The starting design is an 82-residue minibinder with three helices, set against a DNA polymerase III delta N-terminal domain-containing protein from the Patescibacteria group.

Target sequence: MIYLFSGDDTKNKLLAYEKFLKSLPAQAGLIKSFEPFFISRNNFDPMQIESFYSGGSLFSSKSAIVFSNIFEYEETRDFVLEKLGLMGASSSDFIFLEGKLNKPILDAFKKSLPTGQAGGRQVAPRMNIFELPKEKKEKFNNFLVANAFAKKDKLNMWIYFRQAMDRGVGMEELIGVLFWKIKNMLVTKNLGKFSESELKNSASRLSYLLPEARKFGHDAEAVFERFLLEAF

Starting design: MREEFEELKRLYDEIEELFEEMDENFPEYTEDDPMPVFKKVRVLFKEFEELIDELDGTEFSEEAEEIYEKKHRLQYLVLMNI

In silico complex, binder last:
């Protein structure tokens, strides 16, 4: 079964996704395990994914697999597009959380669904597309994270950071925005709840954060999230 | 991958010029509308990051990593005036 949650309205997309996940045990007839297996670019393994739809030598139980933003990358996109028919025919649930998808990709999802009987077998509908109407382009203001930092507002800073990640904002861009905000506070002497030394220390730590994460193979998003939560 | 490495070096020079411009025109930028400068930053940083990722694991990998570290240190040195 294939389920697609696409679009750039992250809040309503995730609400629909969360409601769907909560309903999934009832749809699957009381599956005891409701923990989905999450796949992103970072853990994308074609052999593992094949085991989920091939009807399972060792893993023949029904599974829920959640793909996150894999259509942003050519290699992962092309693999999934080639295998959509197999995933749709599987008893496992393949859930896609994607940004805005173009019409050719949406049409490929629709074409990969068997409709009606094929060869004397009835095949159930396999795709639910959740795509919000395009009423208004929401512009994410990357300074929301920086402004919350300046106020020592940890909760809103974390919320805005998660929103930035959902919108596909780059780590390099967020770091640039934070450097700008720190310099602005120092130059204007509008330090708020910070000392000058706190701000200079944060800027110094920020300058090594991503290079060190890359050098040592750490997850850049996790390292940056930790920096934000520990900055004050 | 020679072409990508030369483009990375060109992007670094462009980023350096941008940081110098931001430093020279600081405090003319306000909290209310910094967007024109940060639209340019957004494009340059995305392209730079993509080239860094493309060069990873190639014969240029060590040199690209040095440029990556230099760009992050440049942000600190230029913006913090130390």
């Amino acid at each position: 079964m294939i389920y697609l949650f696409s679009g750039d309205d992250t809040k309503n997309k995730l609400l629909a996704y969360e409601k769907f996940l909560k309903s999934l045990p009832a749809q699957a007839g009381l599956i005891k395990s409701f923990e989905p297996f999450f796949i992103s670019r970072n853990n994308f393994d074609p052999m593992q994914i094949e085991s989920f739809y091939s009807g399972g030598s060792l893993f023949s139980s029904k599974s829920a697999i959640v793909f996150s933003n894999i259509f942003e990358y050519e290699e992962t996109r092309d693999f999934v597009l080639e295998k959509l028919g197999l995933m749709g025919a599987s008893s496992s649930d393949f859930i896609f959380l994607e940004g805005k998808l173009n019409k050719p990709i949406l049409d490929a999802f629709k074409k990969s669904l068997p409709t009606g009987q094929a060869g004397g077998r009835q095949v159930a509908p396999r795709m639910n597309i959740f795509e919000l109407p395009k009423e208004k382009k929401e512009k994410f203001n990357n300074f929301l994270v920086a402004n919350a930092f300046a106020k020592k507002d940890k909760l809103n800073m974390w919320i805005y950071f998660r929103q930035a990640m959902d919108r596909g904002v780059g780590m390099e861009e967020l770091i640039g925005v934070l450097f700008w905000k720190i310099k602005n506070m120092l130059v204007t002497k509008n330090l708020g709840k910070f000392s000058e030394s706190e701000l200079k220390n944060s800027a110094s730590r920020l300058s090594y954060l991503l290079p060190e994460a890359r050098k040592f193979g750490h997850d850049a998003e996790a390292v940056f999230e930790r920096f934000l939560l520990e900055a004050f | 991958m020679r072409e990508e490495f030369e483009e990375l070096k060109r992007l670094y020079d462009e980023i350096e010029e941008l940081f110098e411009e931001m430093d020279e025109n600081f405090p003319e930028y306000t909290e209310d509308d910094p967007m024109p400068v940060f639209k340019k930053v957004r494009v340059l940083f995305k392209e730079f990051e993509e080239l860094i990722d493309e060069l990873d694991g190639t014969e240029f990998s060590e040199e690209a990593e040095e440029i990556y570290e230099k760009k992050h240190r440049l942000q600190y040195l230029v913006l913090m005036n130390i």

The binder rests on a helical face of the target, mostly through its second and third helices. Its F26 and F38 lie against the target's W180, while Y76, L79 and M80 cover the area around the target's F179. Below, residues numbered up to 82 are the binder's, and those above 140 are the target's. All structures and binding effects are computed, and none has been measured.

## Mutant 1: H72I

Q: Binder H72, on helix 3, hydrogen-bonds to target E172 and leans on L210 and P211. What does H72I do?

A: Predicted affinity falls, and the complex has no reliable pose. Isoleucine's branched shape may fit this partly polar spot less well than a flat ring.

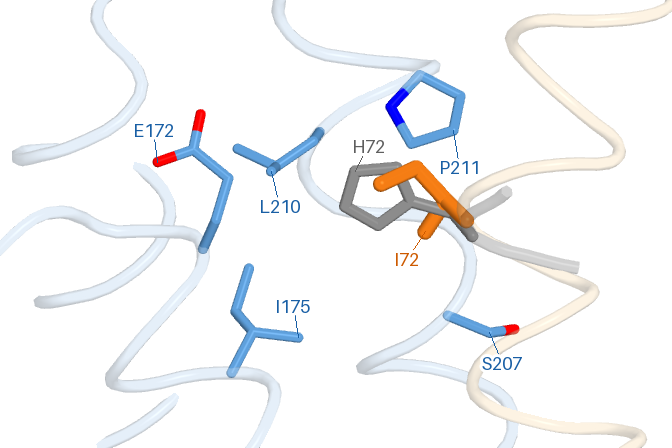
H72I near target E172, L210 and P211, with the old side chain gray, the new one orange and the target's residues blue. Only one of the repeated predictions is pictured each time, with dashes for its possible hydrogen bonds; only those that persist from model to model count as bonds in the text.

## Mutant 2: D23R

Q: D23, on helix 1, forms a salt bridge with target K183. How does D23R fare?

A: It is predicted to diminish binding, and the binder cannot be placed with confidence. Reversing the charge probably turns attraction to K183 into repulsion.

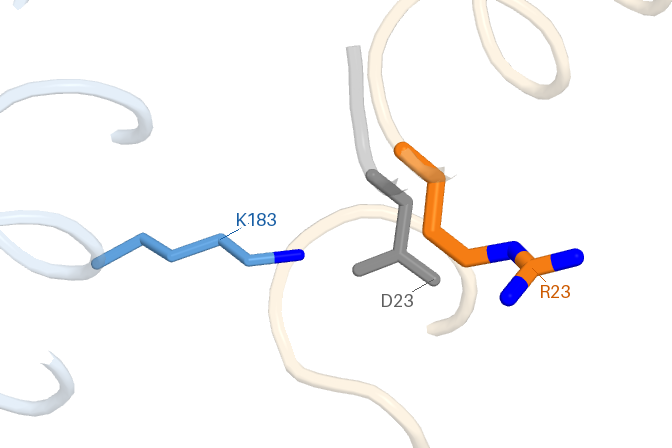
D23R beside target K183.

## Mutant 3: R73K

Q: R73, on helix 3, hydrogen-bonds to target S207 and Y208 and lies against the Y208 ring. What happens with R73K?

A: The mutation is predicted to be tolerated, with no gain, so the starting design remains the current lead. Lysine makes no lasting contact, but new ones elsewhere, including F45 against target E173 and G176, may compensate.

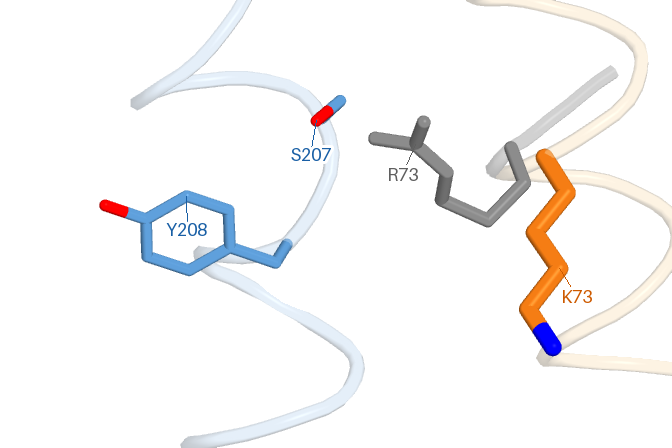
R73K with target S207 and Y208.

## Mutant 4: F45Y and M80F

Q: F45, on helix 2, touches target E172, and M80, on helix 3, touches I182, L186, K200 and A203. What comes of F45Y with M80F?

A: Predicted affinity rises sharply, and this becomes the current lead. Y45 stays against E172, while F80 meets I182, K183, L186 and A203. Binder Q75 gains a hydrogen bond to the target's G176 backbone, though the D53 salt bridge to R214 goes. A rigid ring plausibly fills the greasy patch better than methionine, but neither mutation can be credited alone.

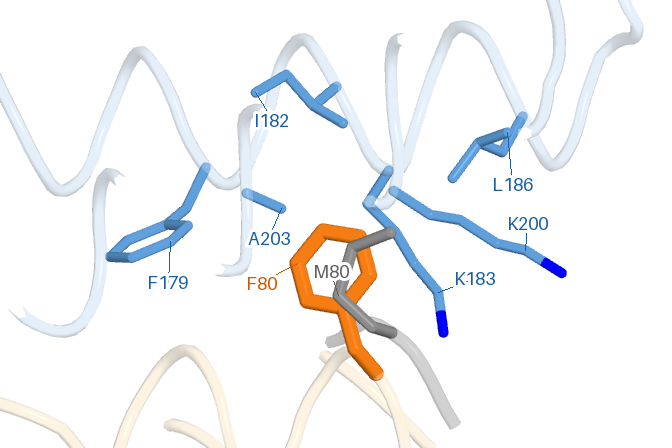
M80F among target F179, I182, K183, L186, K200 and A203.

## Mutant 5: E31D and E65H

Q: E31, on helix 2, has no steady target contact, while E65, on helix 3, forms a salt bridge with R214. What about E31D with E65H?

A: The pair is predicted to be very damaging. Neither new residue holds on to the target, and binder K71 and H72 lose their links to E172. These lost polar contacts may explain the drop, though the mutations' effects cannot be separated.

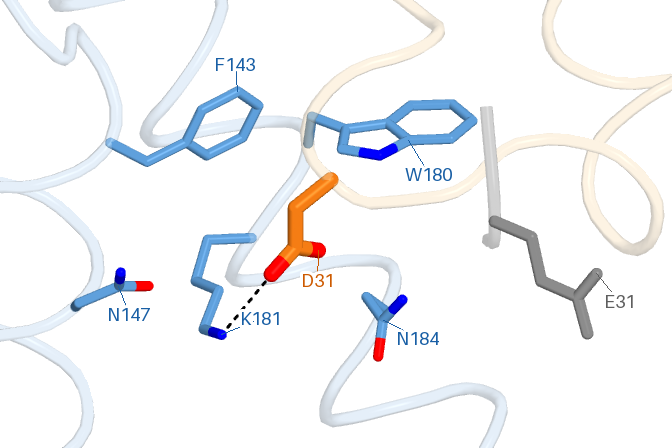
E31D near target F143, N147 and W180, with the old binder laid onto the new pose.

## Mutant 6: R73K

Q: In the current lead, R73 rests on target S207 and Y208 and hydrogen-bonds to Y208. What does R73K do here?

A: Predicted affinity falls steeply, and no dependable pose emerges. This lead may rely more than the starting design on arginine's flat, hydrogen-bonding tip. Tolerance in one background need not carry over to another.

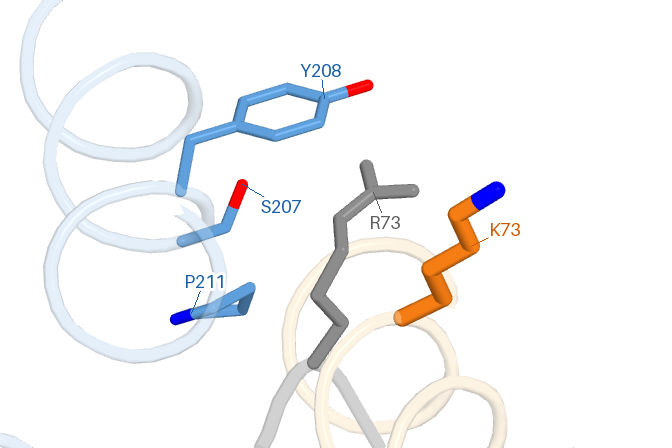
R73K near target S207, Y208 and P211, with the mutant laid onto the earlier design's pose.

## Mutant 7: P34A and R73K

Q: P34, on helix 2, touches target F143 and W180, and R73 sits against S207 and Y208. How does P34A with R73K turn out?

A: Together they are predicted to diminish binding. A34 keeps only W180, and K73 has no stable partner. The loss is smaller than with R73K alone, hinting that alanine offsets some of it.

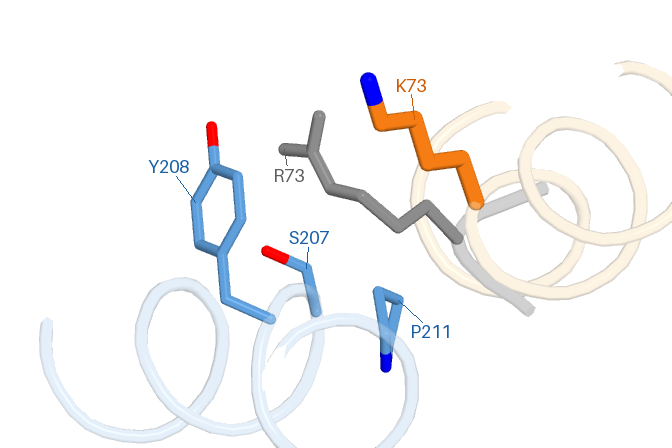
R73K alongside target S207, Y208 and P211.

## Mutant 8: K39Y

Q: K39, on helix 2, makes no steady contact with the target. What is the effect of K39Y?

A: It is predicted to be severely damaging, and the binder's placement becomes uncertain. The contacts do not explain why.

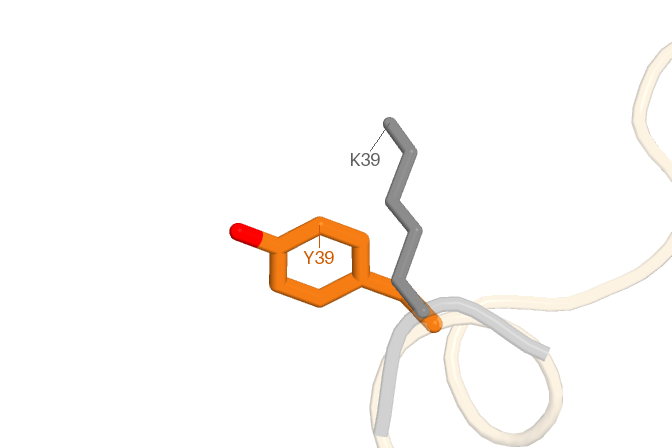
K39Y, with the mutant laid onto the earlier design's pose and no target residue close enough to draw.

## Mutant 9: R73W

Q: R73 still lies against target S207 and Y208, with a hydrogen bond to the latter. What does R73W bring?

A: Predicted affinity falls a long way, with no trustworthy pose. Since lysine and tryptophan both fare badly in this lead, neither charge nor a flat surface alone seems to replace arginine.

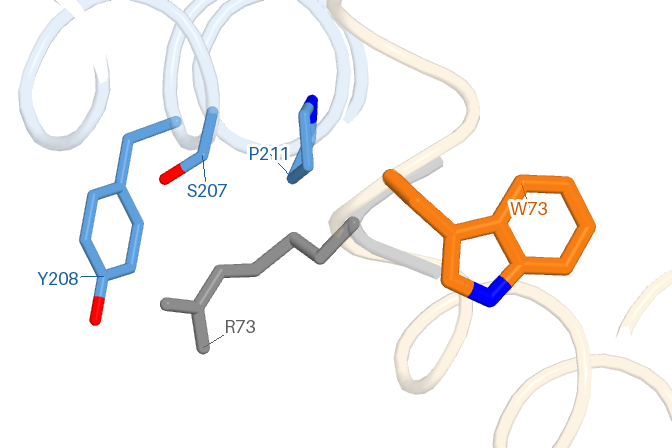
R73W near target S207, Y208 and P211, with the mutant laid onto the earlier design's pose.

## Mutant 10: P34A

Q: P34 sits against the rings of target F143 and W180. What does P34A do by itself?

A: It is predicted to boost binding greatly, and the mutant becomes the current lead. A34 keeps both partners, while binder P27 reaches V187, Y29 reaches W180 and F38 reaches F143. Alanine is small and favors helices, so it may let this region settle closer to the target.

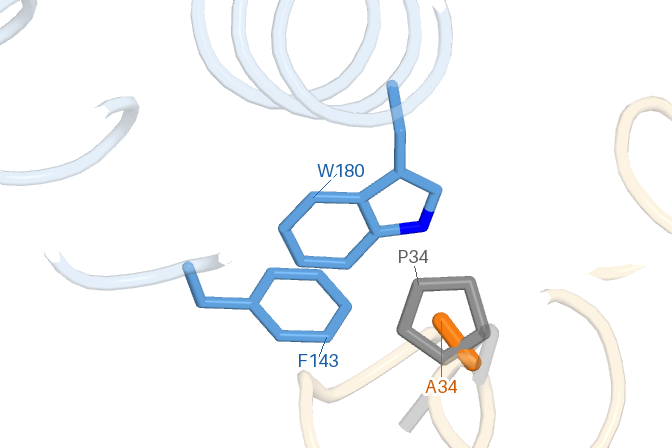
P34A against target F143 and W180.

## Mutant 11: F38K and F80Y

Q: F38, on helix 2, covers target F143, G176, V177 and W180, and F80 covers F179, I182, K183, L186 and A203. What follows from F38K with F80Y?

A: The combination is predicted to be highly damaging and yields no convincing pose. Each mutation brings a polar group to a largely hydrophobic patch, so either or both could be responsible.

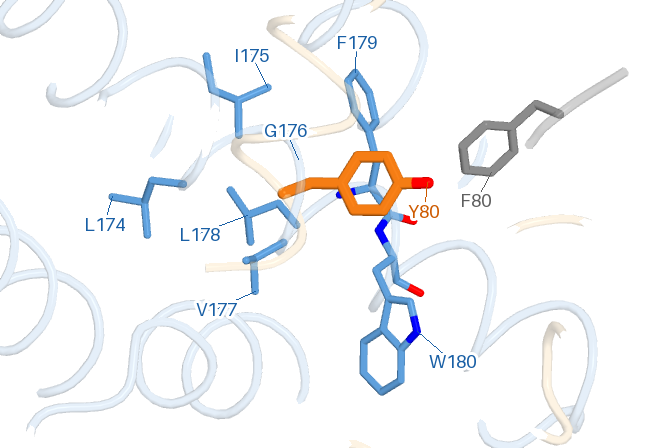
F80Y with target residues L174 through W180, the mutant laid onto the earlier design's pose.

## Mutant 12: R42Q

Q: R42, on helix 2, lies against target E173 and forms a salt bridge with it. How does R42Q compare?

A: Predicted affinity falls. Glutamine hydrogen-bonds to the backbone of M171, E172 and E173, but the salt bridge is gone, and binder E31 loses its contacts with N147 and W180. Neutral hydrogen bonds apparently do not make up for a positive charge beside this acidic stretch.

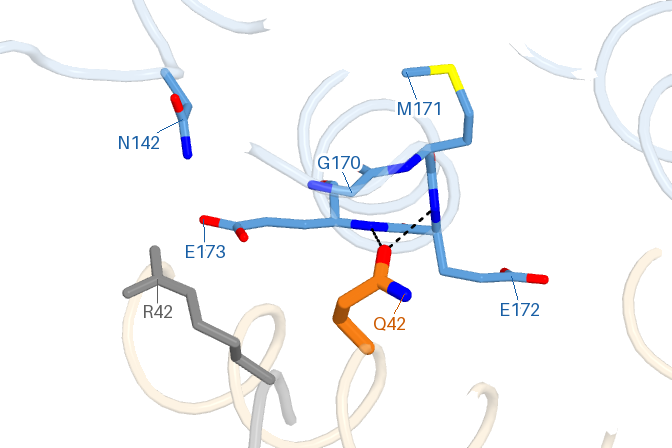
R42Q near target G170, M171, E172 and E173.

## Mutant 13: F80E

Q: F80 occupies the patch formed by target F179, I182, K183, L186 and A203. What happens with F80E?

A: It is predicted to diminish binding drastically. E80 makes no lasting contact, and binder L79 loses its backbone hydrogen bond to K183. Even with that lysine nearby, the patch seems too hydrophobic for a carboxylate.

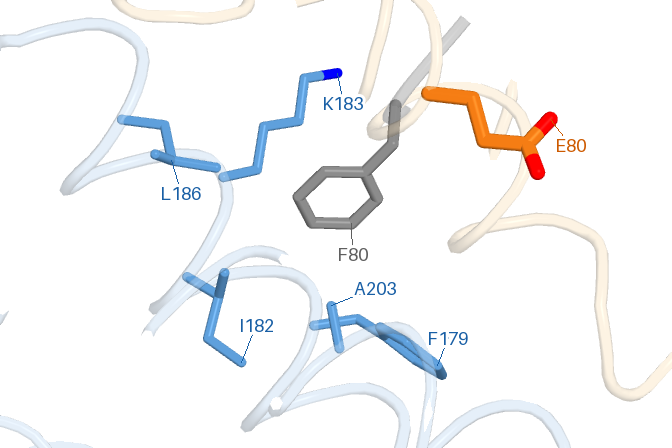
F80E with target F179, I182, K183, L186 and A203.

## Mutant 14: Y68L

Q: Y68, on helix 3, now touches only target R214. What does Y68L do?

A: The mutation is predicted to be advantageous and is carried forward into the current lead. L68 still rests on R214, while binder H72 loses its hydrogen bond to E172, which suggests that bond is dispensable. Leucine may suit the helix better, but the contacts do not account for the gain.

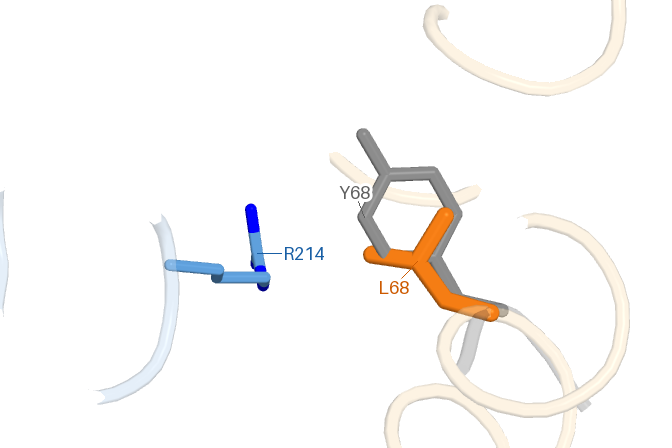
Y68L beside target R214.

## Mutant 15: F38W

Q: F38 nestles among target F143, G176, V177 and W180. How does F38W fare?

A: Predicted affinity falls. W38 picks up E173 but loses W180, and binder E31 and A34 lose W180 as well. The larger ring probably pushes this part of helix 2 away from the target's tryptophan.

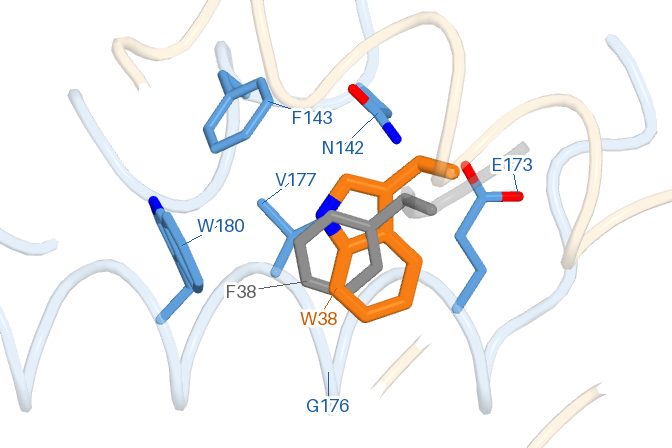
F38W among target F143, E173, G176, V177 and W180.

## Mutant 16: E31D

Q: In the current lead, E31 touches target F143 and W180 and hydrogen-bonds to N147. What is the effect of E31D alone?

A: It is predicted to be very damaging. D31 keeps both aromatic neighbors but loses the hydrogen bond, and binder Y29 slips off W180. Aspartate, one carbon shorter, may not reach N147. It is also less favorable in a helix, which could have mattered in mutant 5 too.

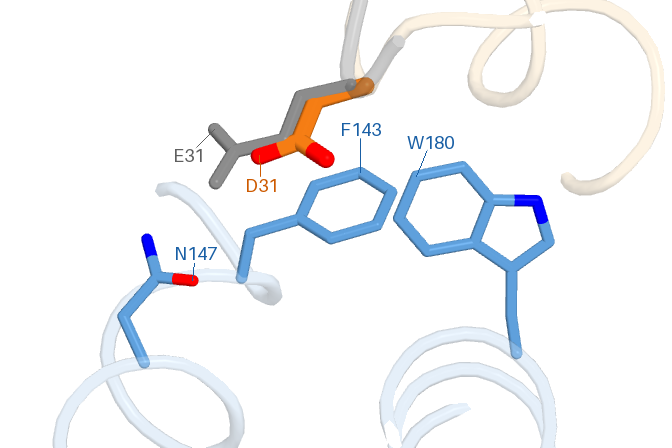
E31D with target F143, N147 and W180.

## Mutant 17: K39Y

Q: K39 again has no steady partner on the target. What does K39Y do in this background?

A: Predicted affinity is essentially unchanged, and the current lead stays. Y39 also remains out of contact. Nothing at this position explains the contrast with mutant 8, so neither result should be generalized.

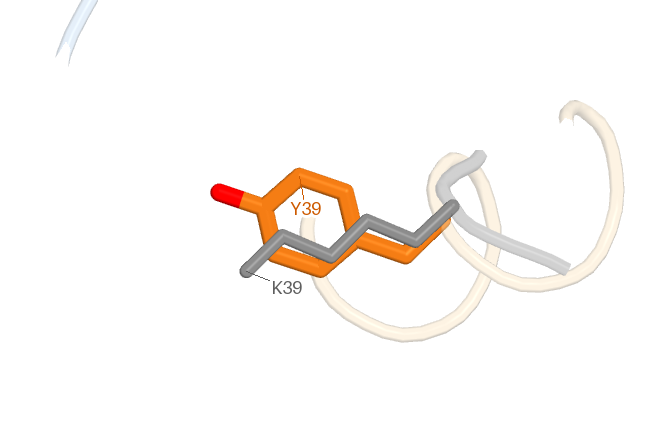
K39Y, with no target residue near enough to draw.

## Mutant 18: F19Y and E65H

Q: F19, on helix 1, has no steady target contact, and E65 forms a salt bridge with R214. What comes of F19Y with E65H?

A: The pair is predicted to diminish binding. Y19 stays clear of the target, and H65 only grazes R214. The lost salt bridge is a plausible cause, although E65H is never tested alone.

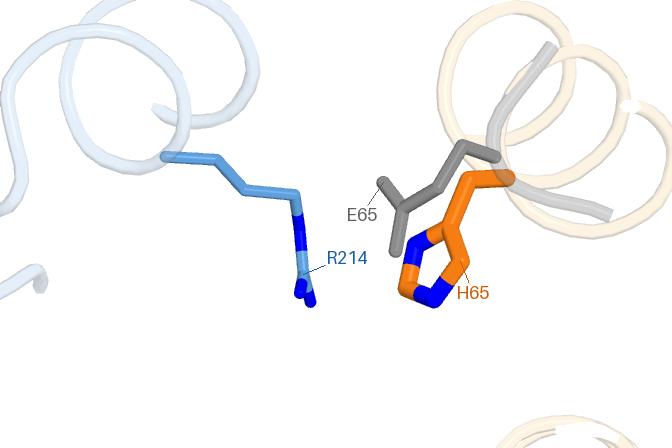
E65H beside target R214.

## What the target wants

The best design is mutant 14, which carries P34A, F45Y, Y68L and M80F. Its predicted affinity is far above that of the starting design, and its interface is modelled with confidence.

Final design: MREEFEELKRLYDEIEELFEEMDENFPEYTEDDAMPVFKKVRVLYKEFEELIDELDGTEFSEEAEEILEKKHRLQYLVLFNI

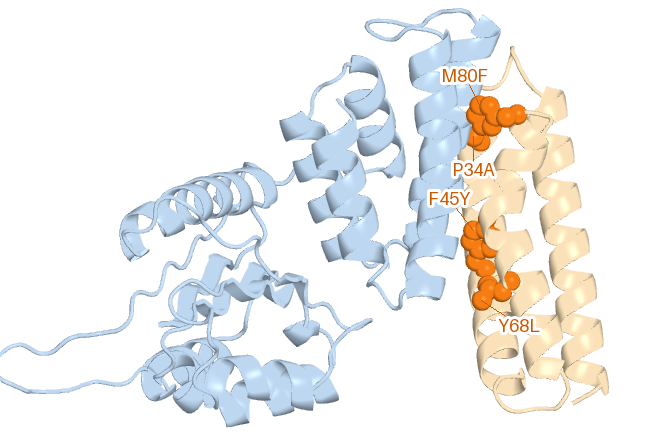
The final complex, with the target pale blue, the binder pale orange and the side chains that differ from the start as orange spheres.

The predictions favor well-fitted nonpolar side chains on two patches. Around the target's F143 and W180, that means a small alanine at binder position 34 and phenylalanine rather than tryptophan at 38, with F26 alongside. Around the target's F179, I182, L186 and A203, it means phenylalanine at 80, supported by Y76 and L79. Elsewhere, leucine is preferred to tyrosine at 68 and histidine to isoleucine at 72. Tyrosine at 45 is favored only as a partner of F80.

Around these patches, the predictions favor matched polar pairs: binder D23 with target K183, E31 with N147, R42 with E173, R73 with Y208 and, less certainly, E65 with R214. They argue against putting charge on the hydrophobic patches, reversing or removing salt bridges, shortening E31 and replacing R73. Because the same mutation can behave differently as the binder changes, each preference is best trusted in the background where it appears.